A binder for this site on the SH3 domain-containing protein of Moraxella cuniculi had to satisfy a mixed surface. Isoleucines and tyrosines offered nonpolar area to cover, while acidic side chains and loop backbone needed polar partners in return for the water they would lose.

The target sequence: MKIIKPLILGSVLTLSSGIASQVNAGTGGWCTVVNARTPLNIRIAPGAENPIIGTLKNGSPVTQDYITYYDSKGRTWKYISQPSSSIEGYVRAKYLKCKD

The starting nanobody, numbered sequentially rather than by an antibody scheme: EVQLVESGGGLVQAGGSLRLSCVASGITLSTFALAWYRQPPGNERDWVATIGKRSTHYADSVKGRFTVSRDNAKNTLYLQMNSLEPEDTATYYCWDIFTDIWGQGTLVTVSS

This is the structural model for those sequences.
Amino acid sequence: MKIIKPLILGSVLTLSSGIASQVNAGTGGWCTVVNARTPLNIRIAPGAENPIIGTLKNGSPVTQDYITYYDSKGRTWKYISQPSSSIEGYVRAKYLKCKD
Amino acid sequence: EVQLVESGGGLVQAGGSLRLSCVASGITLSTFALAWYRQPPGNERDWVATIGKRSTHYADSVKGRFTVSRDNAKNTLYLQMNSLEPEDTATYYCWDIFTDIWGQGTLVTVSS
């Protein structure tokens, strides 16, 4: 089963005027921060050179957008957010354990 | 062709205000994160502000003076700059973080 990329990109354009369509915002898309011995940095963009805008403690729940982002060194990043807060941004994917 | 075009730069006296615009064409600006950077003469490009889906963030040097916003109907990112100081003199760039596309920049000069 290959559920990867094409599902998300195509419809976003028409929704930019007020509605963002993201799959599995309810029960799907959940990840947990794992293996973060110090608070995990949240950055404005993929890449460790980019400004830090927040942190996440180990064990923190977040949601993902099902897109894997790459920095200039080929490292993987995820865009995350938390429901009911303003926390959002990019974190190293290696520190996330995600459900389906 | 995807392009971001900044405008609104110019010469302004210290204490003044400017509003910069960044208009996208060929794409819809990302709803995830958009950013302003600036490059002072002879210096590296510095982060200024980021607007995400649910948050805004600012560099300490501009917090309280600058406001980032966007108008999705016009596919435009804005930077309202108030209480300008000579240290704000720079070329200002917009960046769509999701697509990794930069504009060509607009020059702001703040005179004392």

All structures were modelled, and the binding effects were predictions from those models, not measurements. Each step was made on the best design so far, called the reference, and edits always refer to the nanobody.

The first step was Lys53Arg in CDR2, where the lysine lay against target Tyr79 and hydrogen-bonded to Glu88 through its backbone. This was predicted to boost binding greatly, and it became the reference. Arginine kept both contacts and added a salt bridge to target Asp65 and a hydrogen bond to Tyr69, while binder His57 gained a bond to Glu88. The longer, forked side chain probably reached partners that lysine could not.

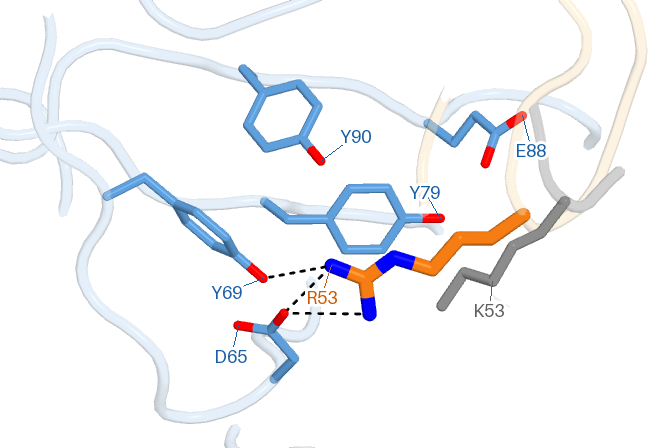
Lys53Arg near target Asp65, Tyr69, Tyr79 and Glu88, with the old side chain gray, the new one orange and target residues blue. Each close-up shows one of several predicted models, with close polar atoms joined by dashes; the text follows the consensus of the predictions, so the two can differ.

Arg53Phe then replaced that arginine, with its links to target Asp65, Tyr69 and Tyr79. Predicted binding diminished sharply. The ring still met Tyr79, but the pose moved and both polar side-chain links vanished, suggesting that nonpolar contact alone was a poor substitute here.

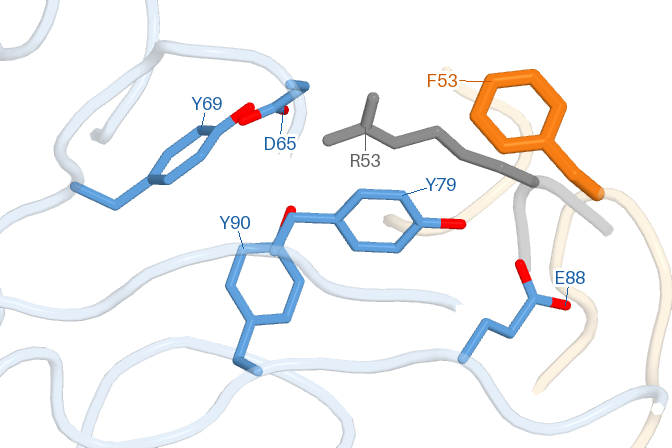
Arg53Phe among target Asp65, Tyr69, Tyr79 and Glu88.

Ile97Pro changed a CDR3 residue that touched target Ile3 and Ala45. It was predicted to diminish binding. Proline retained only Ala45, and in the altered pose binder His57 left Glu88. Shorter reach or a constrained backbone could have been responsible.

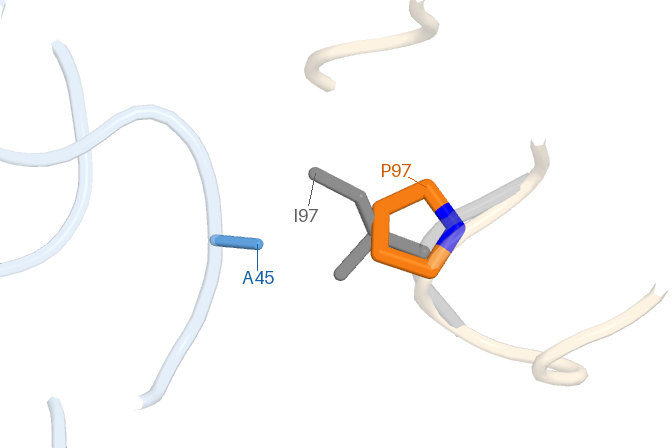
Ile97Pro beside target Ala45.

Next came Thr50Asp, at a CDR2 threonine resting on target Ile44. The models predicted greatly diminished binding and gave no reliable placement for the nanobody. New contacts could not be read, but burying a carboxylate against isoleucine would plausibly be costly.

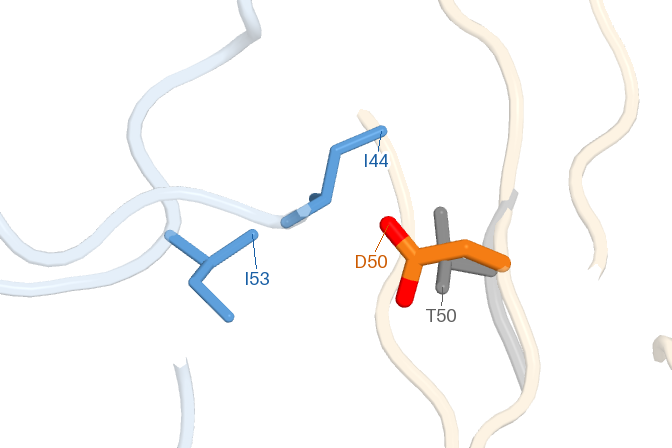
Thr50Asp near target Ile44 and Ile53.

His57Met altered the CDR2 histidine that contacted target Ile53 and hydrogen-bonded to Glu88. Binding was predicted to diminish steeply, again without a trustworthy pose. Histidine's compact, polar ring may have suited this border between nonpolar and acidic surface better than a flexible methionine.

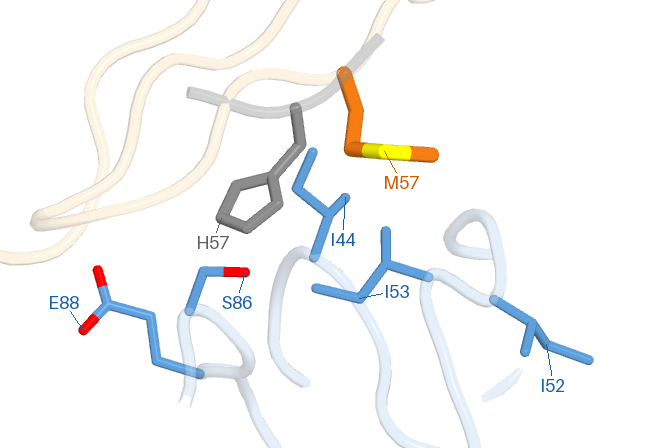
His57Met with target Ile44, Ile53 and Glu88.

The following step combined Phe32Arg/Arg54Lys. In the reference, CDR1's Phe32 had no consistent partner, while CDR2's Arg54 touched target Ser81 and Glu88 and bonded to the backbone of Gln82 and Pro83. Predicted binding stayed about level, so the reference was retained. Arg32 found no stable partner either, and Lys54 bonded to the backbone of target Gln82 and Ser85. Either cation seemed able to serve that loop, although the paired edits could have masked each other.

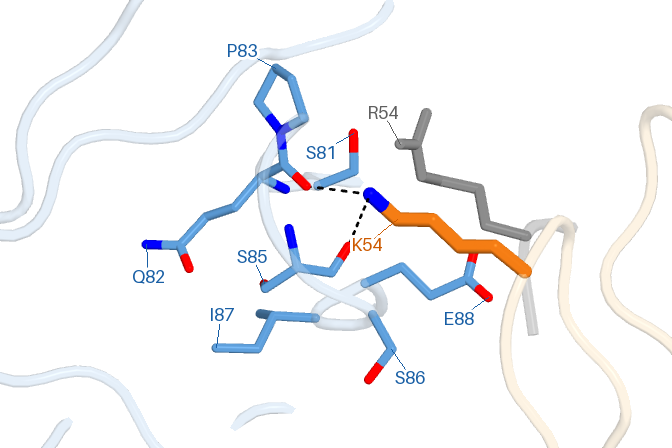
Arg54Lys along target Ser81, Gln82, Pro83, Ser85 and Glu88.

Thr99Met lengthened a CDR3 residue that only grazed target Lys5. The edit was predicted to diminish binding. Methionine made no lasting contact, and so small an interface change did not explain the loss.

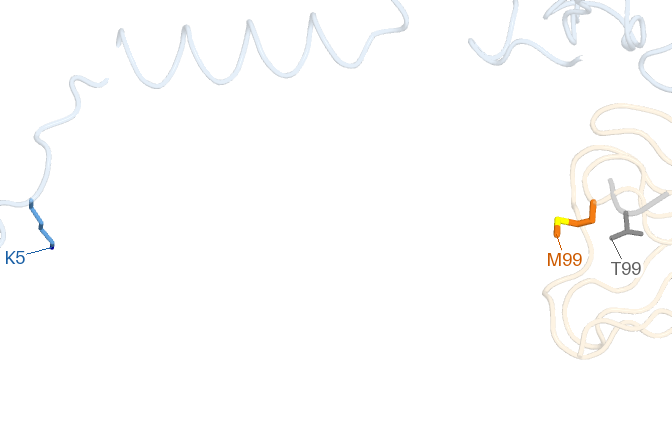
Thr99Met beside target Lys5.

Phe98Gly removed the CDR3 ring that lay on target Tyr69. Diminished binding was the prediction. Glycine just brushed target Tyr90, the nanobody repositioned, and its Arg53 lost Asp65 and Tyr69. Added loop flexibility may have left those losses uncompensated.

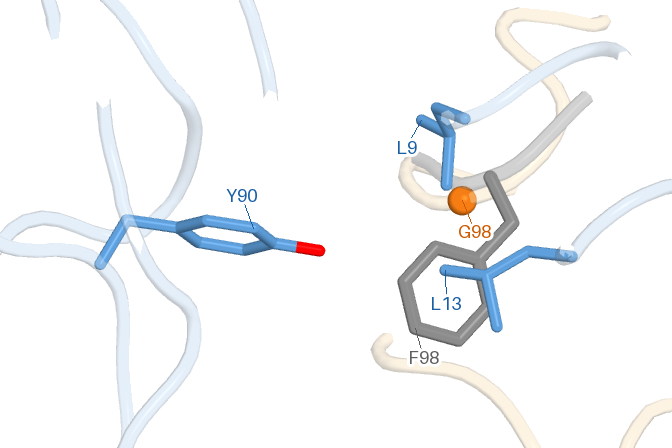
Phe98Gly with target Leu9, Leu13 and Tyr90.

Thr50Tyr/Ser55Val changed two CDR2 residues, the threonine on target Ile44 and a serine whose backbone bonded to Glu88. Together they were predicted to diminish binding severely. Tyr50 reached target Ile44 and Ile53, and Val55 touched Ser86 and Glu88, but binder Arg53 lost Asp65, Tyr69 and Tyr79. Extra bulk may have displaced the loop, though neither edit could be blamed alone.

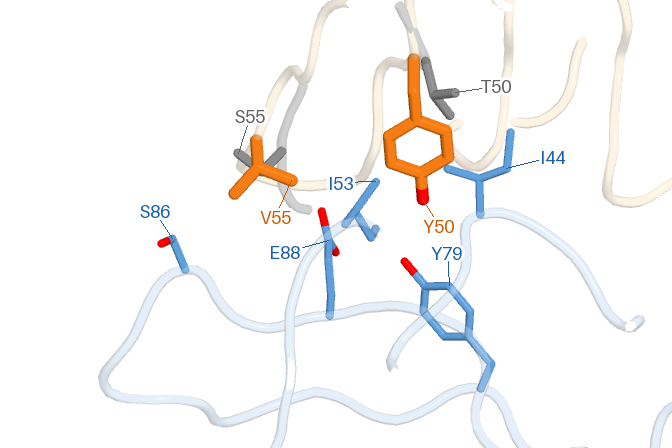
Thr50Tyr/Ser55Val near target Ile44, Ile53, Ser86 and Glu88.

Phe98Ala returned to the ring on target Tyr69. This edit was predicted to boost binding and was carried forward. Alanine only skimmed target Tyr69 and Tyr90, but a new pose brought binder Phe32 onto Tyr79 and Ala33 onto Tyr90, while Arg53 gave up its side-chain contacts. A small residue apparently let CDR1 settle against the tyrosines. Glycine had not achieved this, perhaps because it left the loop too loose.

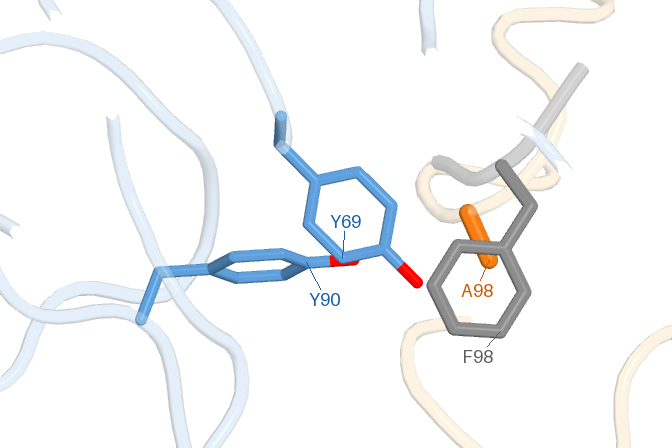
Phe98Ala beside target Tyr69 and Tyr90.

Phe32Leu replaced the ring now resting on target Tyr79. Its predicted effect was to diminish binding heavily. Leucine held no stable contact, and binder Ala33 and Ile97 left Tyr90 as Tyr37 left Ile44. Arg53 recovered its earlier partners, evidently without making up the difference. The new pose seemed to depend on an aromatic at position 32.

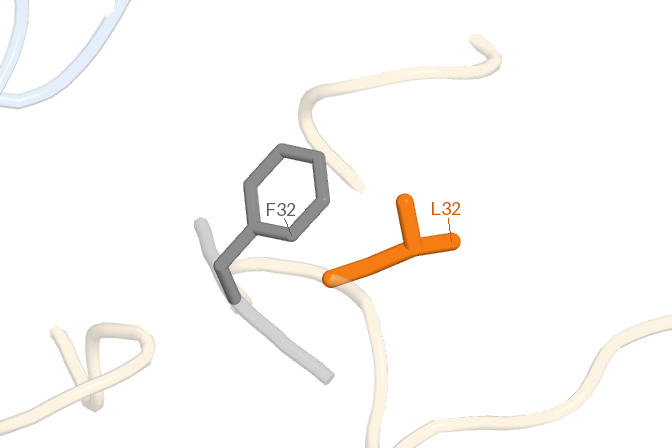
Phe32Leu, with no target residue close enough to draw.

Ile97Tyr enlarged the side chain contacting target Ala45 and Tyr90. The models had it diminishing binding. Tyrosine touched Ala45 and Pro46 instead, and CDR1 came off target Tyr79 and Tyr90, although binder Arg53 regained its salt bridge. Given the proline result too, a medium-sized aliphatic side chain probably fitted best.

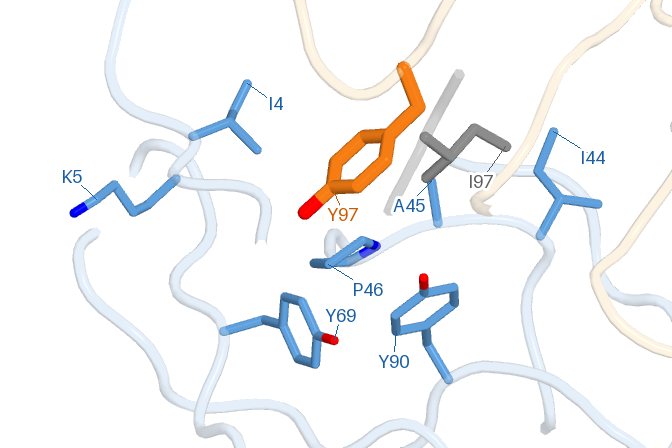
Ile97Tyr among target Ile44, Ala45, Pro46 and Tyr90.

Phe32Tyr/Ala98Pro edited both the ring on target Tyr79 and the alanine at the edge of Tyr69 and Tyr90. The pair was predicted to boost binding and became the reference. Tyr32 stayed on Tyr79 and added a hydrogen bond to target Tyr69, while Pro98 kept alanine's faint contacts. The hydroxyl, a stiffer CDR3, or both could have helped.

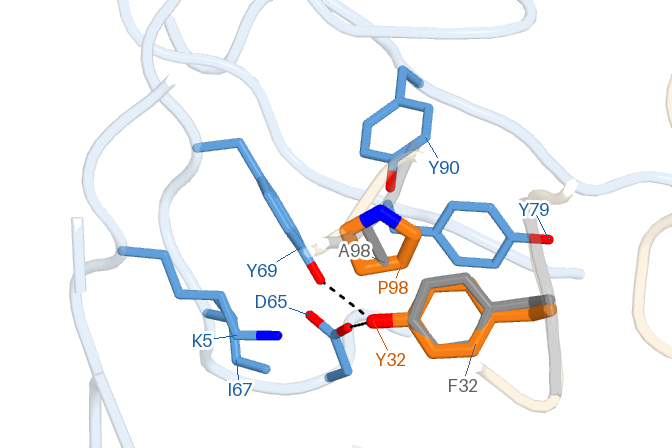
Phe32Tyr/Ala98Pro near target Tyr69, Tyr79 and Tyr90.

His57Tyr/Pro98Ala swapped the histidine on target Ile53 and the proline lightly touching Tyr69 and Tyr90. Predicted binding was greatly diminished, and no dependable pose emerged. Suspicion fell on Tyr57, since alanine had been accommodated at 98 and methionine at 57 had also unsettled the model, but this step did not isolate it.

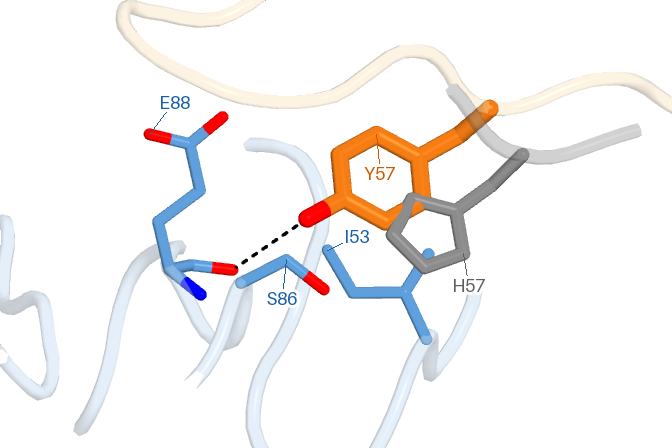
His57Tyr near target Ile53, Ser86 and Glu88.

Leu29Val shortened a CDR1 residue with no regular target contact. It was predicted to diminish binding. Valine had no partner either, yet the pose changed, separating binder Tyr32 from its bond to Tyr69 and Trp47 from Ile53. Leucine may have supported CDR1 from within the nanobody.

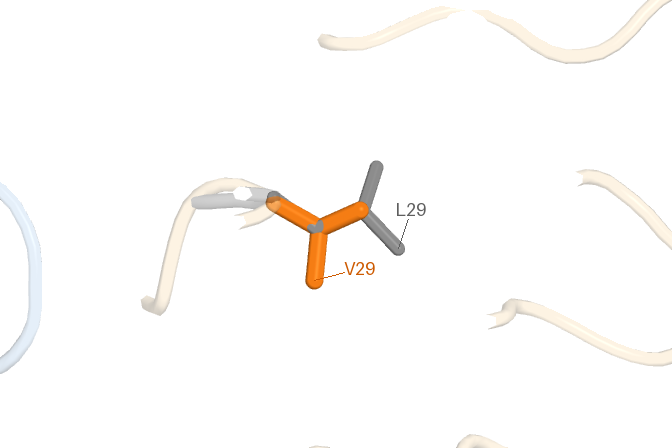
Leu29Val, with no target residue within drawing range.

Asp100Asn neutralized a CDR3 residue that made no persistent contact with the target. Predicted binding was essentially unchanged, and the edit was not adopted. Asparagine also stayed clear, so this charge seemed to matter little.

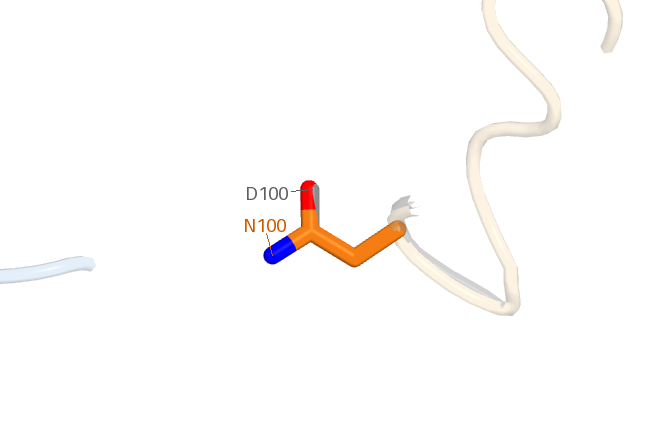
Asp100Asn, with no target residue near enough to show.

The best design overall carried Phe32Tyr/Lys53Arg/Phe98Pro. Its interface was confidently modelled, and it was predicted to bind far better than the start.

Its sequence: EVQLVESGGGLVQAGGSLRLSCVASGITLSTYALAWYRQPPGNERDWVATIGRRSTHYADSVKGRFTVSRDNAKNTLYLQMNSLEPEDTATYYCWDIPTDIWGQGTLVTVSS

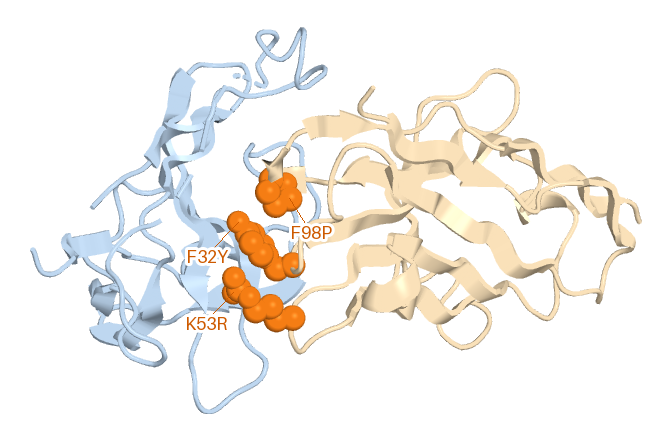
The final complex, with the target pale blue, the binder pale orange and side chains differing from the start as orange spheres.

Taken together, the predictions favored covering the target's nonpolar patch at Ile44, Ala45, Pro51 and Ile53 with binder Tyr37, Trp47, Thr50, His57, Trp95 and Ile97. Of these, the three that were varied did best as they began: a small, uncharged threonine at 50, histidine at 57 and an aliphatic isoleucine at 97. The target's tyrosines were best served by an aromatic at 32, with tyrosine able to meet both Tyr79 and Tyr69, by Ala33 against Tyr90, and by alanine or proline at 98.

On the polar side, the models favored backbone hydrogen bonds from binder positions 53 to 55 to target Glu88, with a cationic donor at 54 for the loop around Gln82 and Ser85. Arginine was preferred at 53 when tested, although its salt bridge to Asp65 was absent from the final pose. The predictions argued against an acid at 50, added bulk at 50 and 55 together, phenylalanine at 53, leucine at 32, proline or tyrosine at 97, glycine at 98 and replacing His57. They also disfavored valine at 29 and methionine at 99, even though those positions made little or no contact with the target.